# Minibinder mutations against Pseudoalteromonas TonB

The target is the energy transducer TonB from Pseudoalteromonas.

Target sequence: MKALYFIFPMTALLSACSSTTDSSEDISKLNYLDLSTPELRDTEKEYWLNKKRVEPIYPAKAAKKGITGCVELVTVINSQGKAQGYKVISSYPEGVFDQSSLKAVKLWRWKAAPQNTNKQPVLTNIRLDYSLTPKPTGEEYLKNCPARKFYY

Starting binder sequence: QILLFLYLNYDNYDRGITEYFYEYDKKTGKVYITYIDKNGKITKEEVSEEFKELVLEEYKEWIEEEQ

Folding the sequences together gives this model.
């Protein structure tokens, strides 16, 4: 009787530590115009122009193992032309390239297009591909990282 | 000098970049990035001090193995 009850409550306490999300990274709390459909890249350029792009750093462990992949994420270009908040839409392999992508995007800068006098924040889509020379051409890679017309 | 990685990205196609790579110069302690555009034009630049520290931290063990 005692052992069963103590086991169940202890398990519930552990779940609270693993589920905490940093709310400063949550795009749902931000105001923005949603231009994150990749086909809207030309419309996004009416609001923000990329001023500074920092190339991602290939993770050392992945490079040593010859692992390639891709990340698709959304972020808000805020009124200061900086990336604010994020959501990973997909990544392959899962979890391998996410942090390198986020670290790079945090250093990107945009300038307001001339007609964007109000510095309207927008949600943008970013796709980053991680390949080594020679570039992978296998069907498994291309299935998980299909070519796109609209990247960042 | 240590070649850190080579990365191809379709986003660079809009800017005309087809390849880039980082290099670490052990004698000077500097990190460089080299870009190759779709026409084969090569440009090389020193990365910012902030970005250099990110690159060196990621490749710390790799650099130590090369000594």

Every structure and effect reported here comes from computational prediction, not from measurement.

## Y7->I/E58->I

Y7->I/E58->I ranks far lower than the starting binder, which remains the template. Binder Y7, on the first strand, lies against target P56, Y58, D129 and Y130. Binder E58, in the helix, touches target I57, P59 and A60 and hydrogen-bonds to the A60 backbone. Isoleucine offers neither the broad ring nor the carboxylate, but with no reliable pose the two losses cannot be separated.

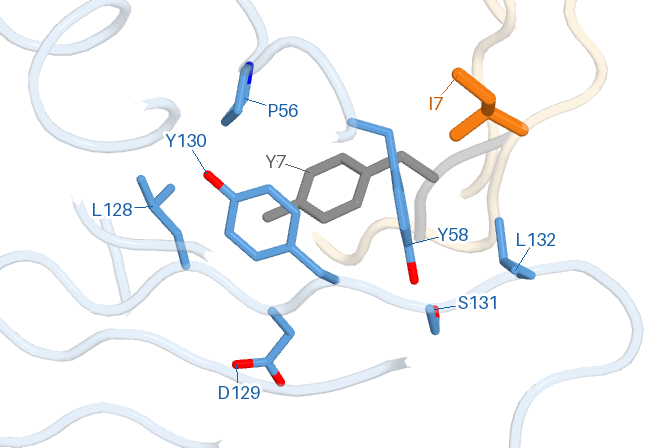
Y7->I on the template pose near target P56, Y58, D129 and Y130, with the old side chain gray, the new one orange and target residues blue. Only one of the repeated predictions is pictured each time, with dashes for its possible hydrogen bonds; only those that persist from model to model count as bonds in the text.

## N9->Q/D11->L

N9->Q/D11->L is predicted to impair binding severely. In the template's loop, N9 only grazes the target, while D11 forms a salt bridge with target R53 and touches target Y152. Leucine cannot pair with arginine, though the longer glutamine may also matter. The design has no dependable placement.

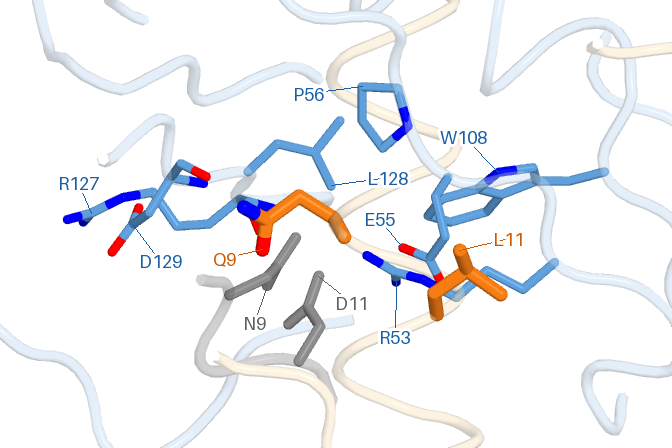
N9->Q/D11->L on the template pose, near target R53, R127, L128 and D129.

## D11->L/N12->R

D11->L/N12->R also scores far below the template, with no trustworthy pose. Binder D11 and N12 both make polar contacts with target R53. Removing the acid and adding an arginine beside that positive residue is plausibly unfavorable.

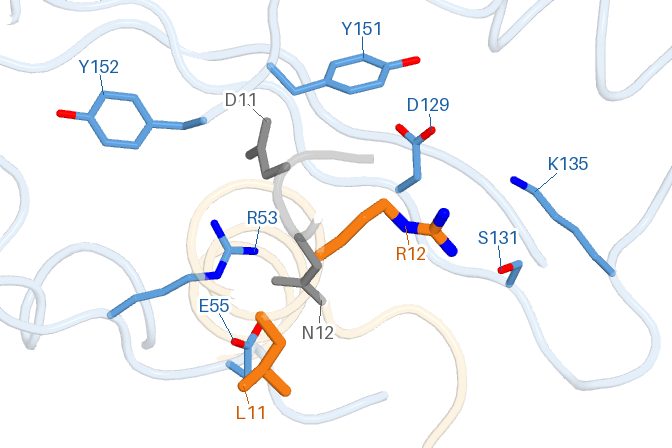
D11->L/N12->R on the template pose, near target R53, E55 and Y152.

## D11->V/V55->F

D11->V/V55->F ranks about level with the template and is not kept. Binder V11 gives up the salt bridge and only brushes target E55 and L128, while F55 in the helix rests on target I57 as valine did. The pose shifts, and binder Y35 gains a hydrogen bond to target E55. The salt bridge appears dispensable, so its loss alone does not explain the leucine designs.

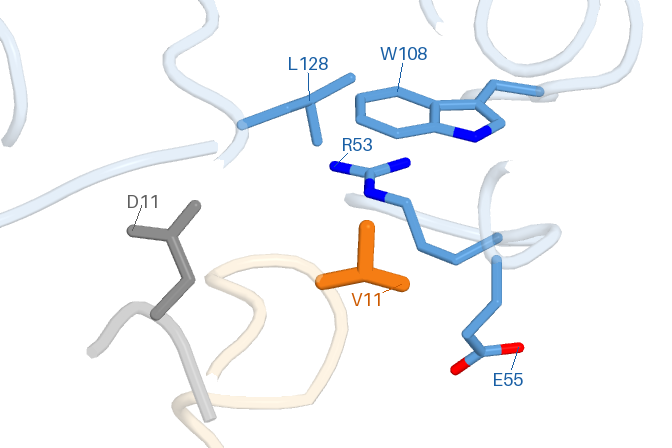
D11->V, with the template laid onto the new pose, near target R53, E55, W108 and L128.

## D11->S/Y20->I

With D11->S/Y20->I, predicted binding is essentially unchanged, and the template stays. Binder S11 again forgoes the bridge to target R53. On the second strand, I20 keeps the tyrosine's contact with target E55 but lacks a hydroxyl for the bond to the target's P56 backbone. In the shifted pose, neither polar link seems essential.

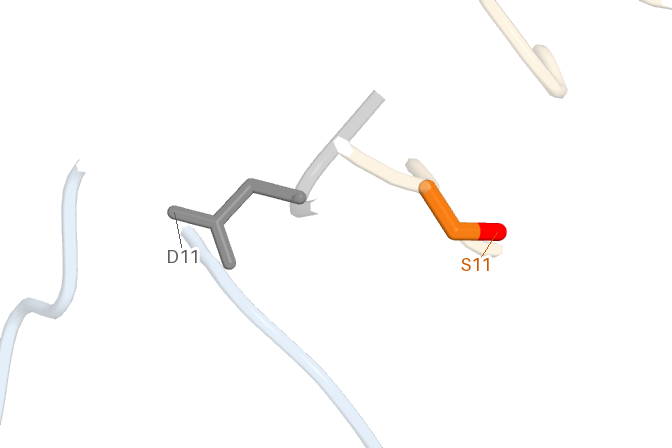
D11->S, with the template laid onto the new pose and no target residue close enough to draw.

## E58->L/E65->D

E58->L/E65->D is expected to reduce affinity sharply, and no convincing complex emerges. Leucine cannot reproduce the glutamate's hydrogen bond to the target's A60 backbone. Near the helix end, aspartate keeps the charge of binder E65 but has less reach toward its partner, target K64. Two large drops now share the loss of binder E58.

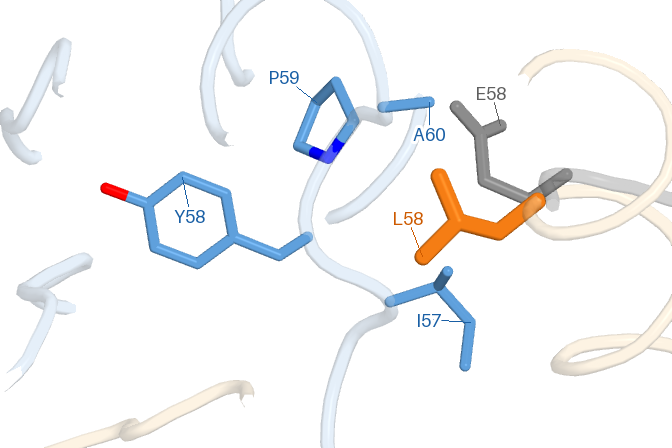
E58->L beside target I57, Y58, P59 and A60.

## F5->Y/V55->T

F5->Y/V55->T underperforms the template in silico. As the pose shifts, the ring at binder position 5, on the first strand, leaves target Y58 for L132 and T133. Binder T55 hardly reaches target I57. Replacing a valine methyl with a hydroxyl probably suits that nonpolar neighbor poorly, although the tyrosine may share the cost.

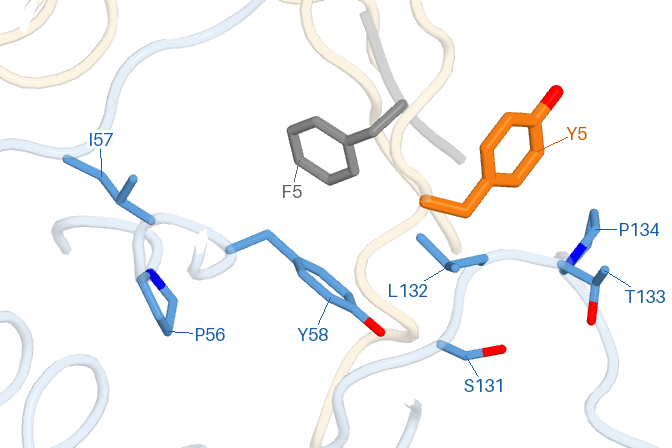
F5->Y near target Y58, L132 and T133.

## Y7->L/L8->Q

Y7->L/L8->Q ranks lower than the template. Binder L7 holds none of the tyrosine's contacts steadily. Next door, Q8 loses the backbone hydrogen bond to target S131 and only skims D129 and K135 in a displaced pose. Both aliphatic replacements for binder Y7 accompany a drop, suggesting that its ring helps seat the strand.

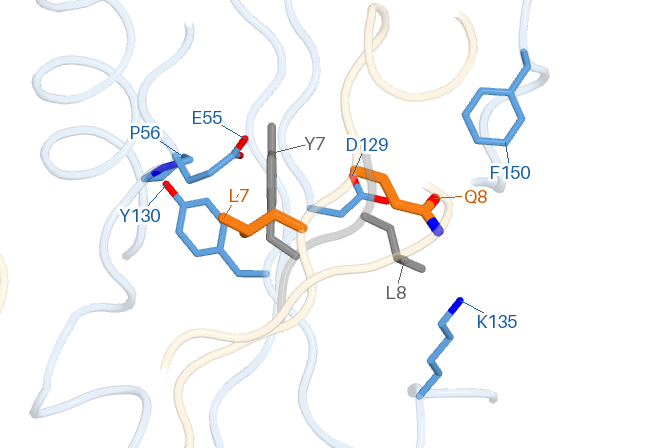
Y7->L/L8->Q, with the template laid onto the new pose, near target P56, D129, Y130 and K135.

## N9->L/R15->Q

N9->L/R15->Q scores on a par with the template and is set aside. The pose moves, letting binder L9 pair backbone to backbone with target S131 and lean on K135, a contact binder L8 loses. In the loop, Q15 removes a positive charge near target R53 but makes no lasting contact itself. These gains and losses may cancel.

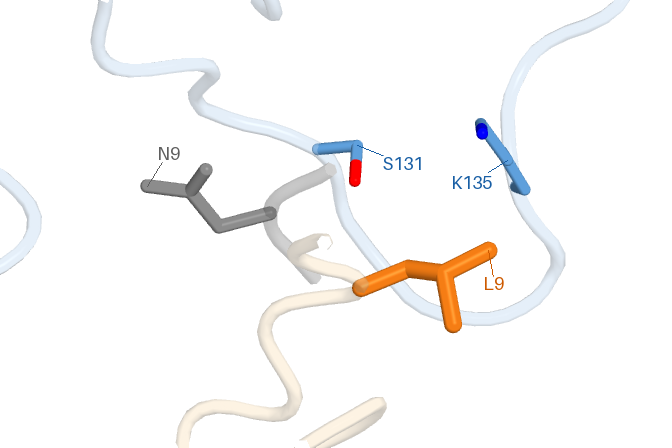
N9->L, with the template laid onto the new pose, beside target S131 and K135.

## V55->A/Y59->S

V55->A/Y59->S is predicted to impair binding greatly. In the template's helix, Y59 covers target I57 and A60 and hydrogen-bonds to the backbone of target Y58. Serine retains only a glancing contact with target I57, which binder A55 still touches. The pose shifts, and binder E58 loses target P59. Shrinking both side chains likely leaves this patch poorly covered.

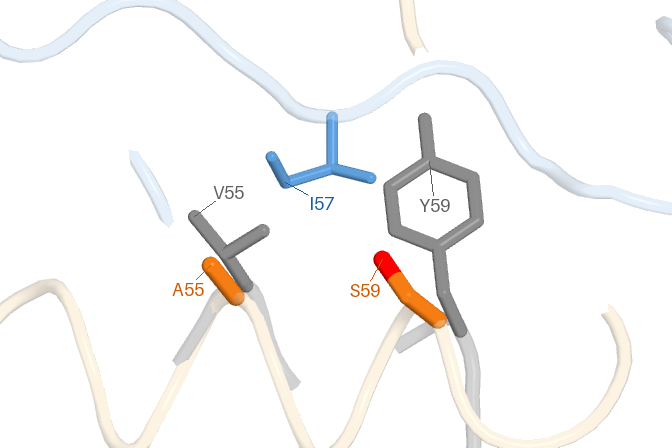
V55->A/Y59->S, with the template laid onto the new pose, beside target I57.

## Y10->D/E19->D

Y10->D/E19->D scores below the template. Binder Y10, in the loop, hydrogen-bonds to target K135 and lies against Y151, whereas the short aspartate finds no stable partner in the altered pose. On the second strand, binder E19 has only a faint contact with target T133 to lose, so the missing ring is the likelier cause.

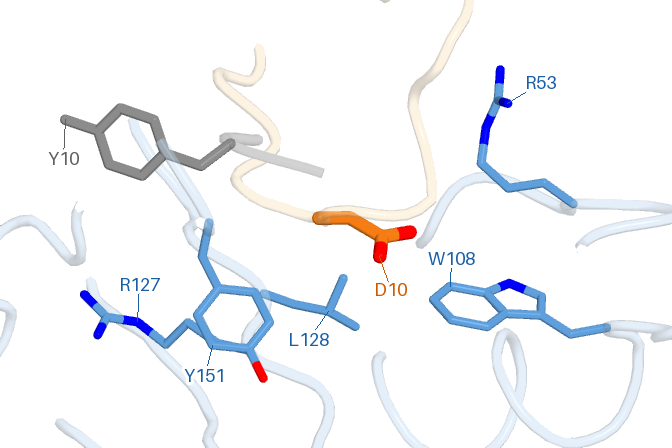
Y10->D, with the template laid onto the new pose, near target R53, R127 and Y151.

## Y10->V/E58->W

Y10->V/E58->W underperforms by a wide margin in silico and cannot be placed reliably. Valine lacks the reach and hydroxyl of binder Y10, and tryptophan puts a bulky ring where binder E58 accepts a hydrogen bond from the target's A60 backbone. Either change could account for the drop.

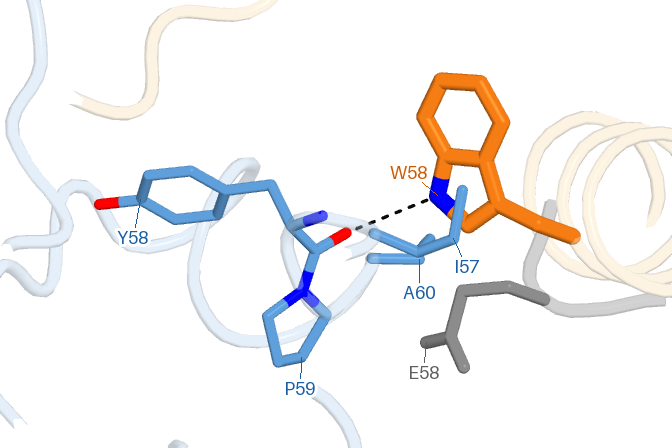
E58->W beside target I57, Y58, P59 and A60.

## R15->K/E65->A

R15->K/E65->A makes no clear difference to predicted binding and is not adopted. Binder K15 no longer touches target R53, and A65 gives up the salt bridge to target K64. That bridge looks expendable, which points toward position 58 as the main cost in E58->L/E65->D.

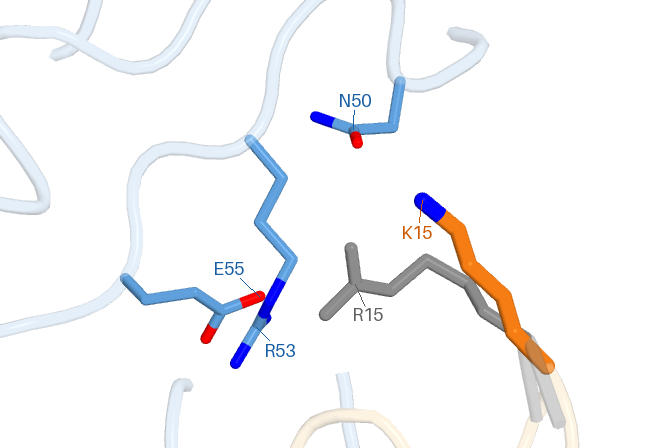
R15->K near target N50, R53 and E55.

## D14->E/Y35->V

D14->E/Y35->V ranks alongside the template without replacing it. In the loop, binder E14 grazes target Y151 just as aspartate did. On the third strand, V35 loses the tyrosine's contact with target E55, while binder Y20 picks up target P56 as the pose adjusts. The ring at position 35 seems optional.

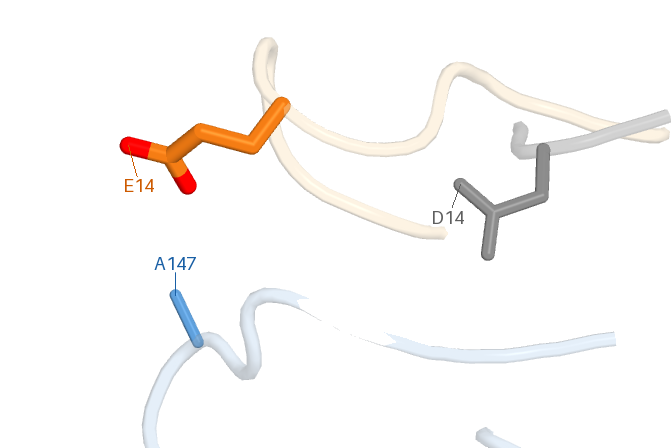
D14->E, with the template laid onto the new pose, near target A147.

## Y13->W/V55->I

Y13->W/V55->I outperforms the template in silico and takes its place. Binder Y13 has no persistent contact, but W13 reaches from the loop to target N50, K52, R53, W108 and Y152. An indole suits such a site, since it can lie against both aromatic rings and the long stems of basic side chains. Binder I55 stays on target I57, and the shifted pose brings binder Y7 against target S131, L132 and T133. Tryptophan is the likelier contributor, though it is not tested alone.

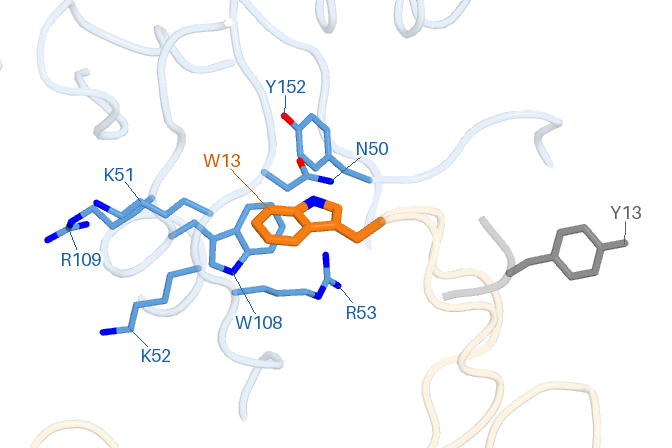
Y13->W, with the previous template laid onto the new pose, near target N50, K52, R53, W108 and Y152.

## E58->D/W62->H

E58->D/W62->H ranks far below the new template and yields no credible pose. Aspartate preserves the charge of binder E58 but may be too short to bond to the target's A60 backbone. One helical turn on, histidine offers less surface than binder W62, which covers target A60, A63 and K64. Charge alone may not suffice at position 58, but the smaller ring clouds that reading.

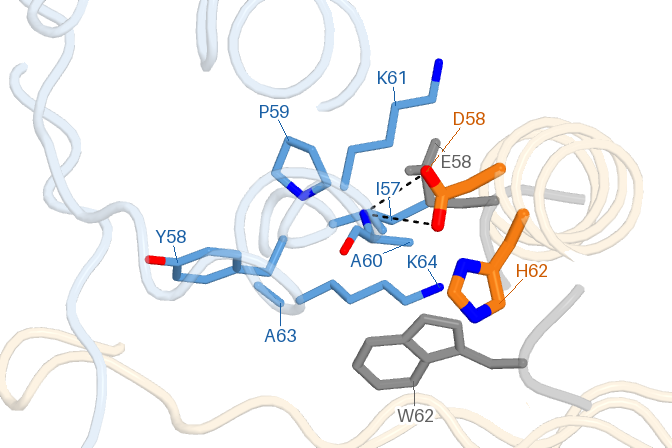
E58->D/W62->H near target I57, P59, A60, A63 and K64.

## L6->Q/L8->M

L6->Q/L8->M is expected to enhance affinity and becomes the template. On the first strand, binder Q6 trades leucine's contacts with target P56 and Y58 for light ones with Y130 and S131, and M8 loses contact with target D129. Elsewhere, binder Y59 gains packing against target Y58, while binder Y7 lets go of target T133. These contacts do not readily explain the gain.

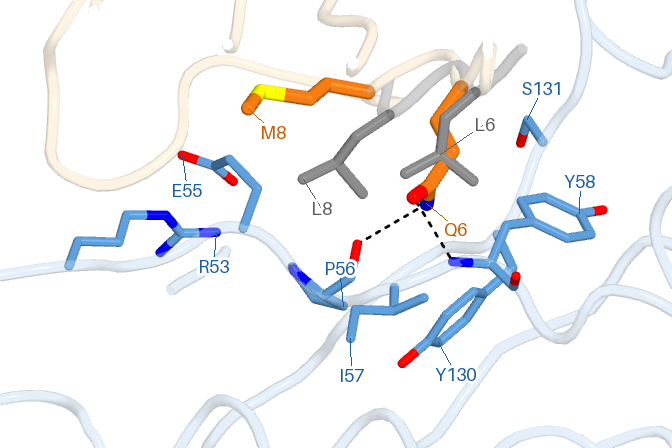
L6->Q/L8->M near target P56, Y58, Y130 and S131.

## T18->V/Y22->W

T18->V/Y22->W is predicted to improve binding further and is carried forward. Both positions lie on the second strand, and position 18 stays clear of the target. Binder Y22 touches target E55 and hydrogen-bonds to its backbone; W22 gives up that bond but spreads across target E55, P56 and I57. Binder N9 also gains a hydrogen bond to target S131, while binder D14 loses a salt bridge to target K45. Broader coverage by the indole may drive the gain, although valine's preference for strands could help too.

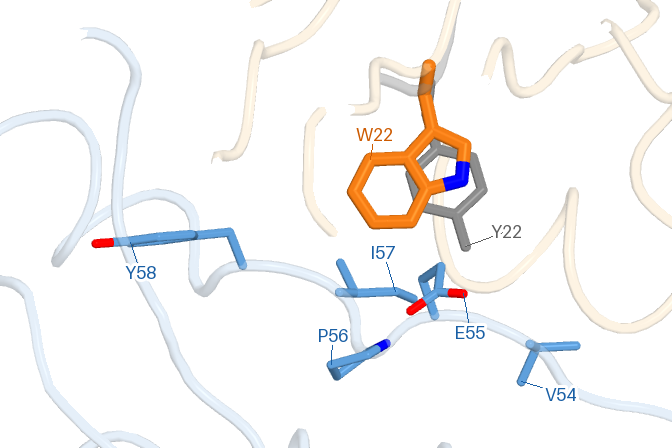
Y22->W beside target V54, E55, P56, I57 and Y58.

## What the predictions favor against TonB

The best design carries L6->Q/L8->M/Y13->W/T18->V/Y22->W/V55->I. It ranks far higher than the starting binder, and its interface is predicted with confidence.

Final binder sequence: QILLFQYMNYDNWDRGIVEYFWEYDKKTGKVYITYIDKNGKITKEEVSEEFKELILEEYKEWIEEEQ

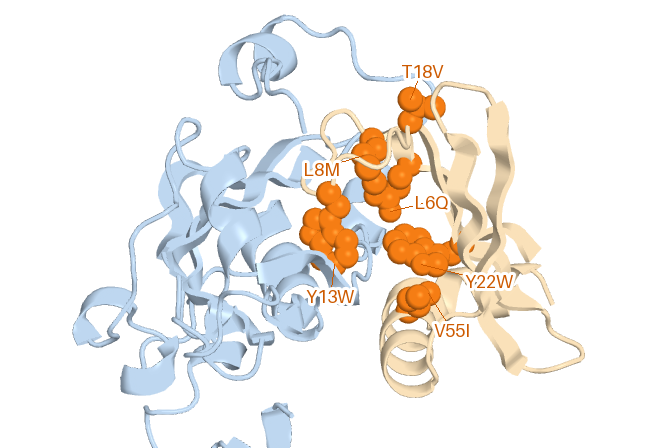
The final complex, with the target pale blue, the binder pale orange and side chains that differ from the start as orange spheres.

Mutations come in pairs throughout, so preferences at single positions are inferences. The predictions favor a binder that covers the target's V54 to A60 stretch with nonpolar surface and hydrogen-bonds to its exposed backbone. Binder F51, I55 and Y59 gather around target I57, with E58 bonding to the backbone of target A60 and Y59 to that of target Y58. Glutamate at binder position 58 is the most consistent preference, since every design replacing it ranks far lower. Position 55 appears to suit a hydrophobic side chain at least as large as valine.

Large aromatics are favored elsewhere on the binder: W13 against target N50 to R53 and W108, and W22 across target E55 to I57. Tyrosine is worth keeping at binder positions 7 and 10. In the final model, Y7 pairs its backbone with target S131, and Y10 rests on target R127, R148 and F150.

The salt bridges from binder D11 and E65 appear to matter less, as do the rings at binder positions 20 and 35. The predictions argue against replacing E58, shrinking positions 55 and 59 together, or removing the rings at 7 and 10. Leucine at binder position 11 also warrants caution, even though valine and serine are tolerated there.